Nanobody mutations against a bacterial Ryr domain protein

The target was a bacterial ryanodine receptor Ryr domain-containing protein, and the sequence used may represent a single domain of it. The site was a mostly helical surface, bordered by short stretches of strand and loop and by the end of the chain.

Target sequence: MGKSTGAGPSLAGIREKLAQAIHKKYRVNQAGKKSPDDPAMQSWEQLREDLQESNRQQAEQIPEKLQAVGYGIRPAAGGEPSKMGLTPEELELLARMEHDRWLAEKTRAGWRYGVPRDDAKKLHPCLVPWEQLPEEEKEKDRQAVRQIPGLLAAAHLKIYKLG

The binder was a nanobody (VHH) of 122 residues, which began as: QVQLVESGGGSVQPGESLRLSCQASGRISILGLMAWYRQAPGKQRELVARITYVGKAEYGDSAWGRFTISRDNTRNTVYLQMTSLNVEDTAVYYCNGLWARGFEELEPKEYWGRGTQVTVSS

Predicted starting complex, target first:
Amino acid sequence: MGKSTGAGPSLAGIREKLAQAIHKKYRVNQAGKKSPDDPAMQSWEQLREDLQESNRQQAEQIPEKLQAVGYGIRPAAGGEPSKMGLTPEELELLARMEHDRWLAEKTRAGWRYGVPRDDAKKLHPCLVPWEQLPEEEKEKDRQAVRQIPGLLAAAHLKIYKLG
Amino acid sequence: QVQLVESGGGSVQPGESLRLSCQASGRISILGLMAWYRQAPGKQRELVARITYVGKAEYGDSAWGRFTISRDNTRNTVYLQMTSLNVEDTAVYYCNGLWARGFEELEPKEYWGRGTQVTVSS
Repeated sequence: MGKSTGAGPSLAGIREKLAQAIHKKYRVNQAGKKSPDDPAMQSWEQLREDLQESNRQQAEQIPEKLQAVGYGIRPAAGGEPSKMGLTPEELELLARMEHDRWLAEKTRAGWRYGVPRDDAKKLHPCLVPWEQLPEEEKEKDRQAVRQIPGLLAAAHLKIYKLG
Repeated sequence: QVQLVESGGGSVQPGESLRLSCQASGRISILGLMAWYRQAPGKQRELVARITYVGKAEYGDSAWGRFTISRDNTRNTVYLQMTSLNVEDTAVYYCNGLWARGFEELEPKEYWGRGTQVTVSS
């Protein structure tokens, strides 16, 4: 069984905490929009391993996204979310980065485009290039980017401007 | 391993233009902050321009209005277009990059090219 360590949080522990927070926010944002039976709406402990891993991979790319717009991450003592002054163009680019990350992940796992979503056959209707993604789905990616400062603050991390 | 290599330097006359290039190589995409610095003989190295991966640029006082930084992320290349050159622009120009490797290395690493000489003389 798991054991507490005598040291502070590891980088792996931080990634796990962020992955769980990403999932929690997704559930909140999709409440009332998706069936409670949807595989992605389950609690973290009940969530399929591939969906847990998808959240871990999203968390892993957060520093890369922030660097792309000129920000870094460092430990923080207090928990107020950092400000990011993203232009609409920067927000869109980071949202595209998230879609592209997810697309590559699913493709490597053998998923392909299909309507409707069918997990047994690994078919998903959002496995399309960003340019063909419906606006409603693009907005989910934009929200994932907007949430980054709050997620990092909850993990005792802050954003700072590079340079 | 990331390596930055500048090119495009040379000797020109006042009023002429030059375009410097900085090619980044290695296993990584350069997603961080890229910059041009310069150092004239006997002077401190100074910022000329910097640009984020998404194209947001900032300029040092000596470059504003005459120089343009840009980047081509598909080629991992950063450019400095210099126009209306004068003798005070004579310097070695250095490419600089600032990049962090995810959660494995939260503090960014700084990378420097070897520099390229620009000489403006009549």

Every structure and every verdict on binding here was computed, not measured. Residues are numbered sequentially along each chain, without an antibody numbering scheme. Each mutant was made from, and compared with, the best design at that point, called the parent.

In the starting model, binder Tyr53 and Val54 in CDR2 made backbone-to-backbone hydrogen bonds with target Ala68. Binder Thr52 and Val54 lay against target Val69, and Val54 also reached target Leu93. In CDR3, the backbone of Ala100 hydrogen-bonded to target Gln67, Leu106 touched target Leu11, and Phe103 sat among target Arg15, Leu18, Ala59, Glu60 and Pro63. Binder Leu33, Leu98 and Pro108 gathered around target Leu162.

Engineered into the starting design, the Leu31Gly mutation left predicted binding about the same. Leu31, in CDR1, had no consistent contact with the target, and glycine only grazed target Gln67. Elsewhere, binder Phe103 lost touch with target Arg15. The leucine side chain apparently contributed little in this parent, and the mutation was not kept.

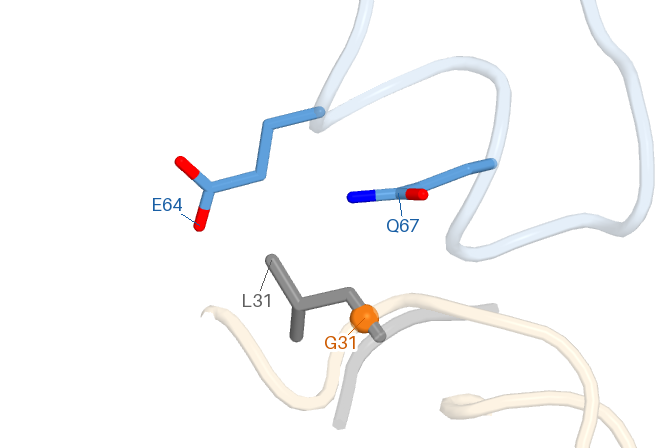
Leu31Gly near target Glu64 and Gln67, with the old side chain in gray, the new one in orange and target residues in blue. Throughout, dashed lines are the polar contacts of just the one model drawn; a bond that most other predictions lack is treated as absent in the text.

Given Tyr53Lys, the binder was expected to bind worse. Lysine kept both the backbone hydrogen bond and the packing that this CDR2 tyrosine had made with target Ala68. Binder Ala100 gained contact with target Gln67, while Phe103 lost target Arg15. These changes did not clearly explain the loss, though a flexible, charged side chain may suit the nearby nonpolar surface less well than an aromatic ring. Tyr53 stayed.

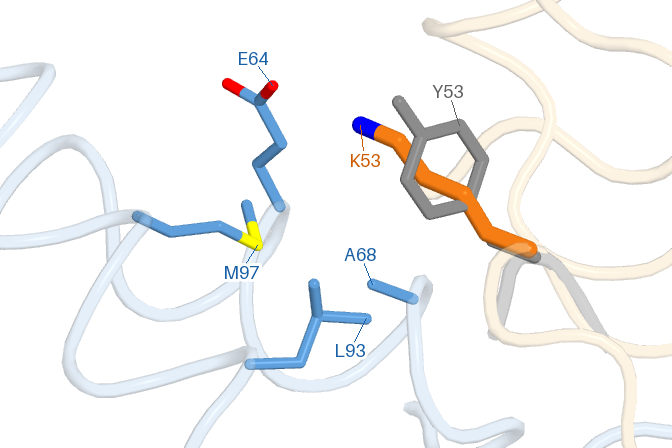
Tyr53Lys with target Glu64, Ala68, Leu93 and Met97.

The Ala100Val mutant was a predicted improvement on the parent. This CDR3 position kept its backbone hydrogen bond to target Gln67, and valine now also rested against target Pro63. Binder Val54 gained packing with target Ala68, while Leu98 drew away from target Leu162. The small branched side chain probably covered nonpolar surface that alanine could not reach. Ala100Val was carried forward.

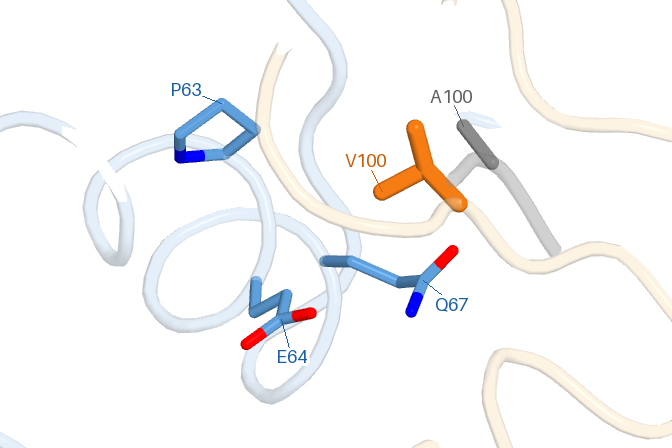
Ala100Val with target Pro63, Glu64 and Gln67.

Built into the new parent, Gly32Arg greatly weakened predicted binding. The CDR1 glycine had only brushed target Gln67, whereas arginine lay against target Glu64, Gln67 and Ala68 and formed a salt bridge with Glu64. Binder Phe103 also reached target Ile14, but binder Glu104 came close to the similarly charged target Glu60. That repulsion, or strain from replacing glycine with a bulky residue, may have outweighed the added contacts. Gly32 was retained.

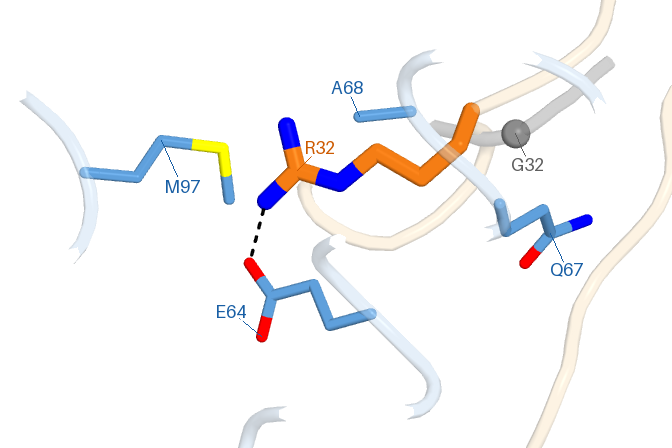
Gly32Arg with target Glu64, Gln67, Ala68 and Met97.

With Leu33His + Tyr53Leu, the binder was expected to bind far worse. In the parent, Leu33 in CDR1 had touched target Leu162, and Tyr53 in CDR2 had held target Ala68. The mutant could not be placed reliably on the target, so its contacts were unknown. A polar histidine beside a target leucine and the loss of the tyrosine ring were both plausible costs, but they could not be separated. Neither mutation was kept.

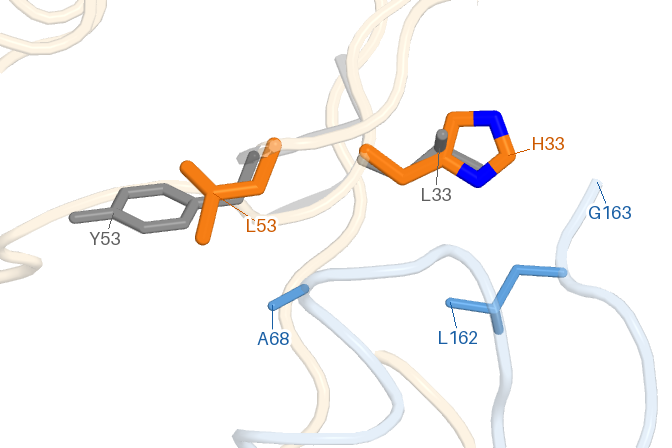
Leu33His + Tyr53Leu with target Ala68, Leu162 and Gly163.

The Ser29Tyr + Thr52Pro mutant was a large computed regression from the parent. Position 29, in CDR1, made no lasting target contact as either residue. Proline at 52 still touched target Val69, as threonine had, but nearby binder Val54 lost its packing against target Ala68 and Val69. Proline restricts the backbone and removes an amide hydrogen, so it may have distorted CDR2, although a cost from Tyr29 could not be excluded. Both were discarded.

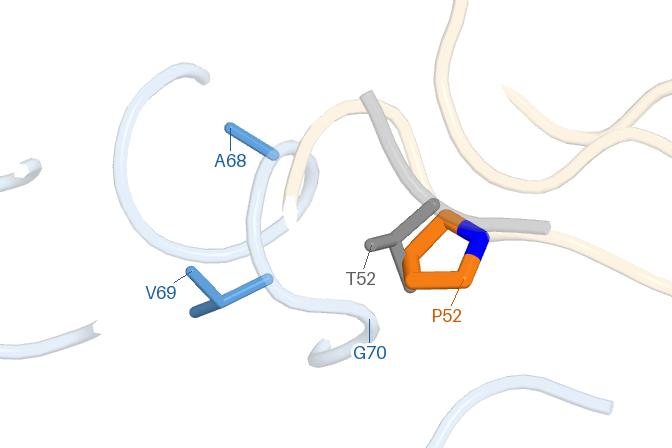
Thr52Pro with target Ala68, Val69 and Gly70.

Introduced into the parent, Leu98His roughly preserved modelled binding. Leu98, in CDR3, had been only skimming target Gln67 and Gly163, and histidine settled against target Leu162. The backbone of binder Ile30 gained a hydrogen bond to target Gln67, and binder Leu106 reached target Arg74 and Pro75. The extra contacts brought no clear benefit, and the parent was unchanged.

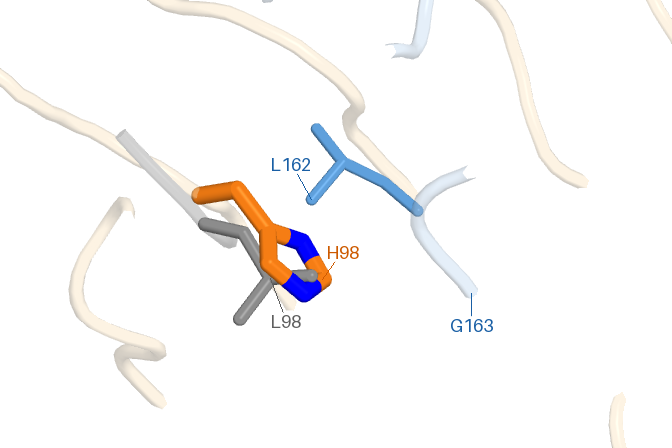
Leu98His with target Leu162 and Gly163.

Given Pro108Trp, the binder was predicted to bind much worse. The CDR3 proline had rested against target Leu162, and with tryptophan there was no trustworthy model of the complex. The large ring may not have fitted, or the loop may have depended on proline's rigidity. Pro108 stayed.

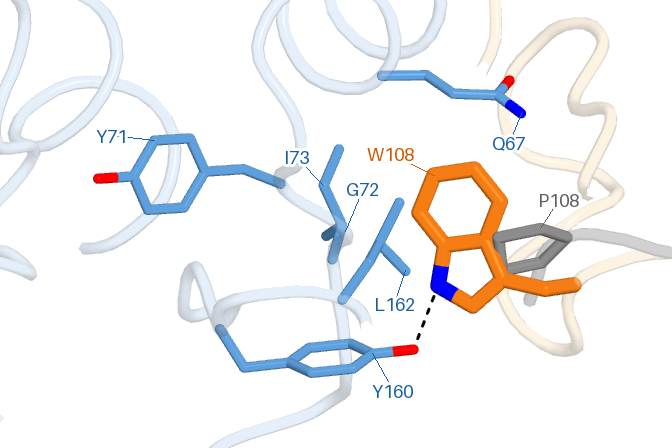
Pro108Trp with target Gln67, Tyr71, Gly72, Ile73, Tyr160 and Leu162.

The Leu33Phe mutant was a step back in predicted binding. Phenylalanine kept this CDR1 position's contact with target Leu162 and added target Gly70, but CDR2 lost ground. Binder Thr52 left target Val69, and target Ala68 lost both its backbone hydrogen bond with Tyr53 and its packing with Val54. Binder Glu104 also approached target Glu60. The larger ring seemed to gain its own contact by unseating the neighbouring loop, and Leu33 was retained.

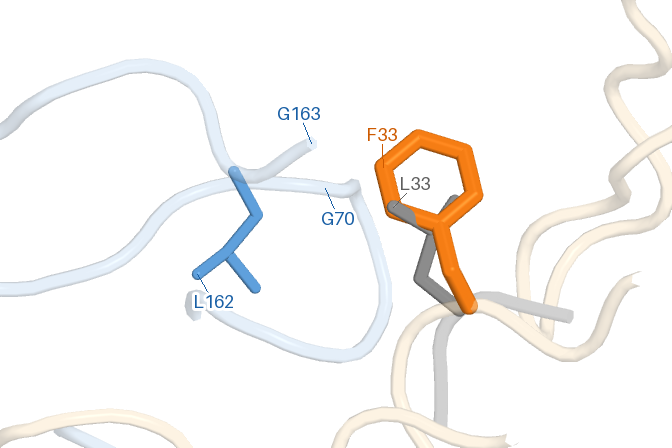
Leu33Phe with target Gly70, Leu162 and Gly163.

Placed in the parent, Arg50His made little difference to computed binding. Arg50, in CDR2, had touched target Gly163, while histidine found no regular partner, and binder Leu106 lost target Leu11. Neither contact therefore appeared essential. The mutation was not adopted.

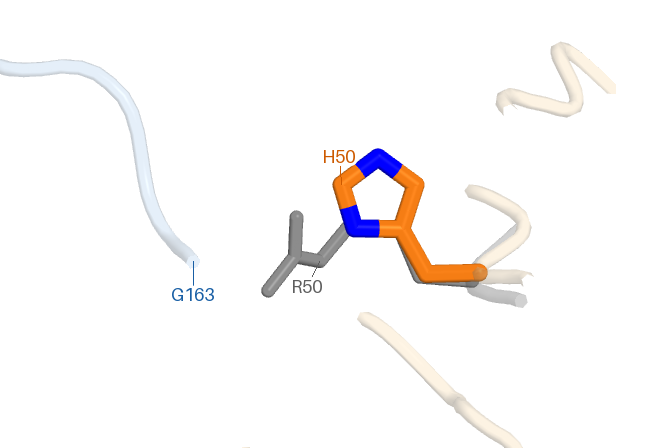
Arg50His with target Gly163.

With Val100Gln, the binder was expected to hold the target less well. Glutamine kept both the packing against target Pro63 and the backbone hydrogen bond to target Gln67, and binder Phe103 gained target Ile14. The contacts thus offered no explanation. A longer, polar side chain may cost more to immobilise and strip of water than compact valine. Val100 stayed.

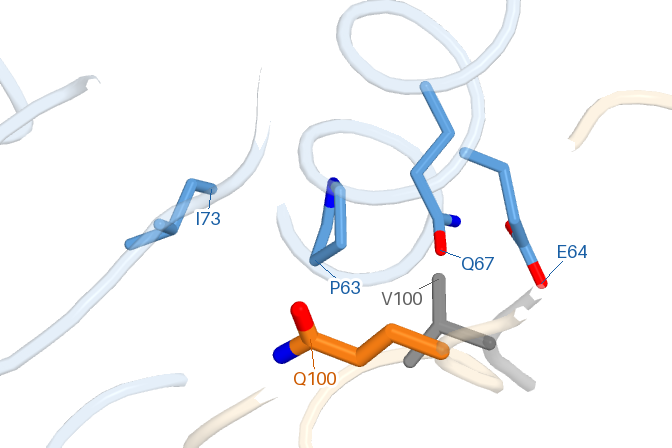
Val100Gln with target Pro63, Glu64, Gln67 and Ile73.

The Lys56Arg mutant was a modelled advance on the parent. Lys56, in CDR2, had hardly reached target Glu90. Arginine formed a salt bridge with it and hydrogen-bonded to the backbone of target Gly85. Since the charge was unchanged, the gain probably came from arginine's longer reach and its guanidinium group, which can donate hydrogen bonds in several directions. Lys56Arg joined Ala100Val in the parent.

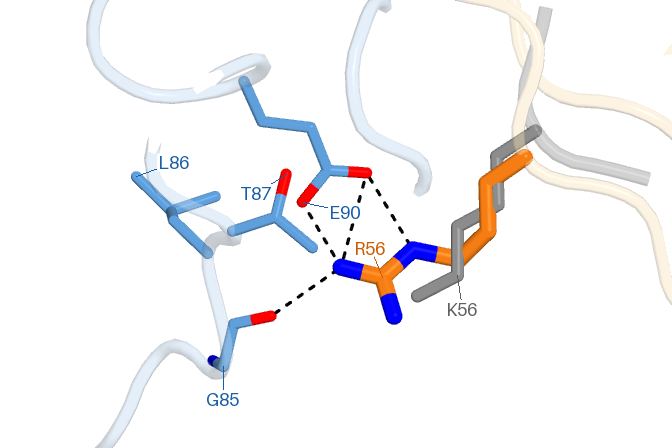
Lys56Arg with target Gly85, Leu86, Thr87 and Glu90.

Engineered into that parent, Ile30Phe + Val54Ala tightened predicted binding. Position 30, in CDR1, had no stable target contact before or after. In CDR2, alanine kept the backbone hydrogen bond with target Ala68 but gave up valine's packing against target Ala68, Val69, Glu90 and Leu93. Binder Tyr53 now reached Leu93 instead. The smaller residue may have let the tyrosine settle closer, or Phe30 may have helped shape CDR1. Neither mutation was tested alone, and both were carried forward.

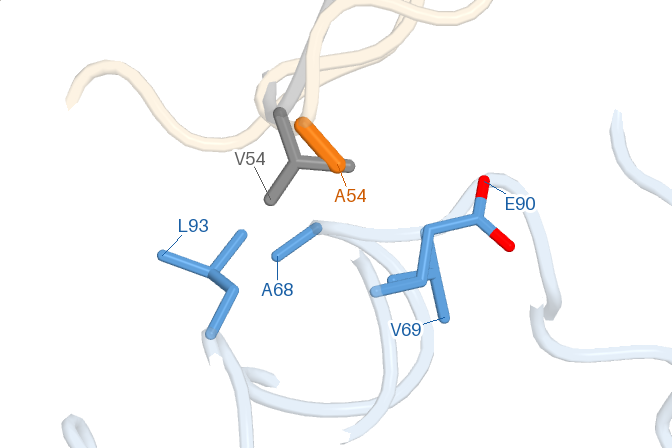
Val54Ala with target Ala68, Val69, Glu90 and Leu93.

Given Ala54Val + Trp99Ser, the binder was predicted to bind far worse. Valine recovered its earlier contacts, while binder Tyr53 lost target Leu93 and binder Leu31 lost the packing it had acquired against target Glu64 and Gln67. Binder Phe30 gained target Glu64, and Leu106 gained target Leu11. Position 99, in CDR3, only grazed target Gln67 as either residue. Because earlier parents had tolerated Val54, the size of the loss suggested that Trp99 might support the loop structure, but the pair left this unresolved. Neither mutation was kept.

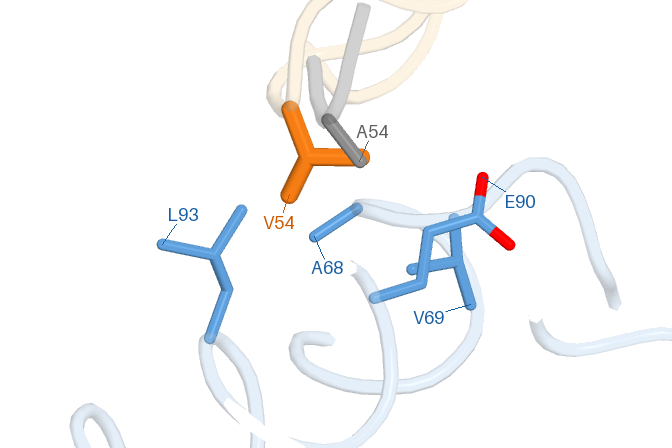
Ala54Val with target Ala68, Val69, Glu90 and Leu93.

Val100Gln, repeated in the current parent, was a predicted regression. Glutamine kept the backbone hydrogen bond to target Gln67 and added a hydrogen bond to the backbone of target Ile73, but lost valine's packing against Gln67. Binder Leu106 gained target Pro75. The new polar contact apparently did not repay the loss of a compact nonpolar side chain, in keeping with the earlier result. Val100 was retained.

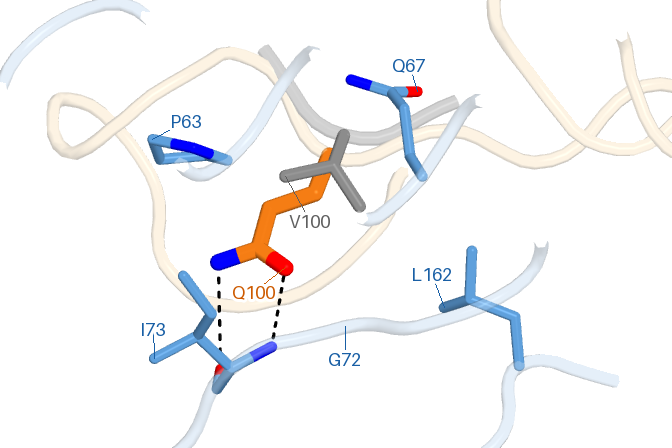
Val100Gln with target Pro63, Gln67, Gly72, Ile73 and Leu162.

The best design overall carried Ile30Phe + Val54Ala + Lys56Arg + Ala100Val. Its interface was modelled with confidence, and it was predicted to bind far better than the starting nanobody.

Final sequence: QVQLVESGGGSVQPGESLRLSCQASGRISFLGLMAWYRQAPGKQRELVARITYAGRAEYGDSAWGRFTISRDNTRNTVYLQMTSLNVEDTAVYYCNGLWVRGFEELEPKEYWGRGTQVTVSS

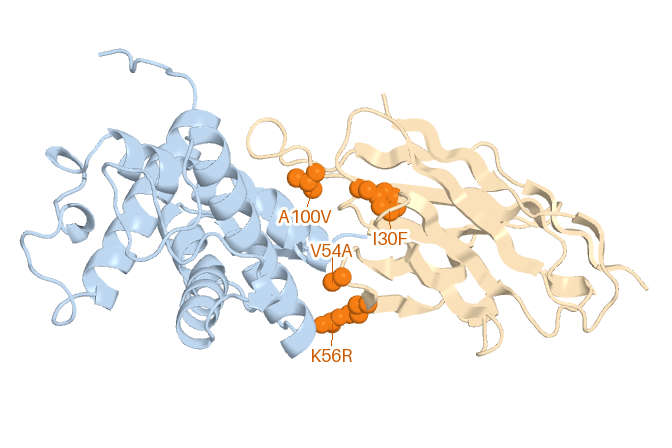
The whole final complex, with the target in pale blue, the binder in pale orange and the side chains that differ from the start as orange spheres.

For this target, the predictions favored a CDR2 whose backbone at positions 53 and 54 hydrogen-bonded to target Ala68, with Thr52 against target Val69. They preferred tyrosine to lysine at 53, and arginine to lysine at 56, where it reached target Glu90 and Gly85. Alanine at 54 was favored together with Phe30. In CDR3, compact, nonpolar valine at 100 did better beside target Pro63 and Gln67 than alanine or glutamine. Binder Leu33 and Pro108 covered target Leu162. In the final model, binder Phe103 lay among target Ile14, Leu18, Glu60 and Pro63, and binder Glu58 formed a salt bridge with target Lys161, although neither position was varied.

The predictions disfavored the bulkier residues tried at binder positions 32, 33 and 108. Proline at 52, serine at 99, histidine at 33 and leucine at 53 were also suspect, though each was seen only in a pair. Added contacts alone were a poor guide: the favored changes at the interface were modest ones that left the backbone hydrogen bonds to target Gln67 and Ala68 in place.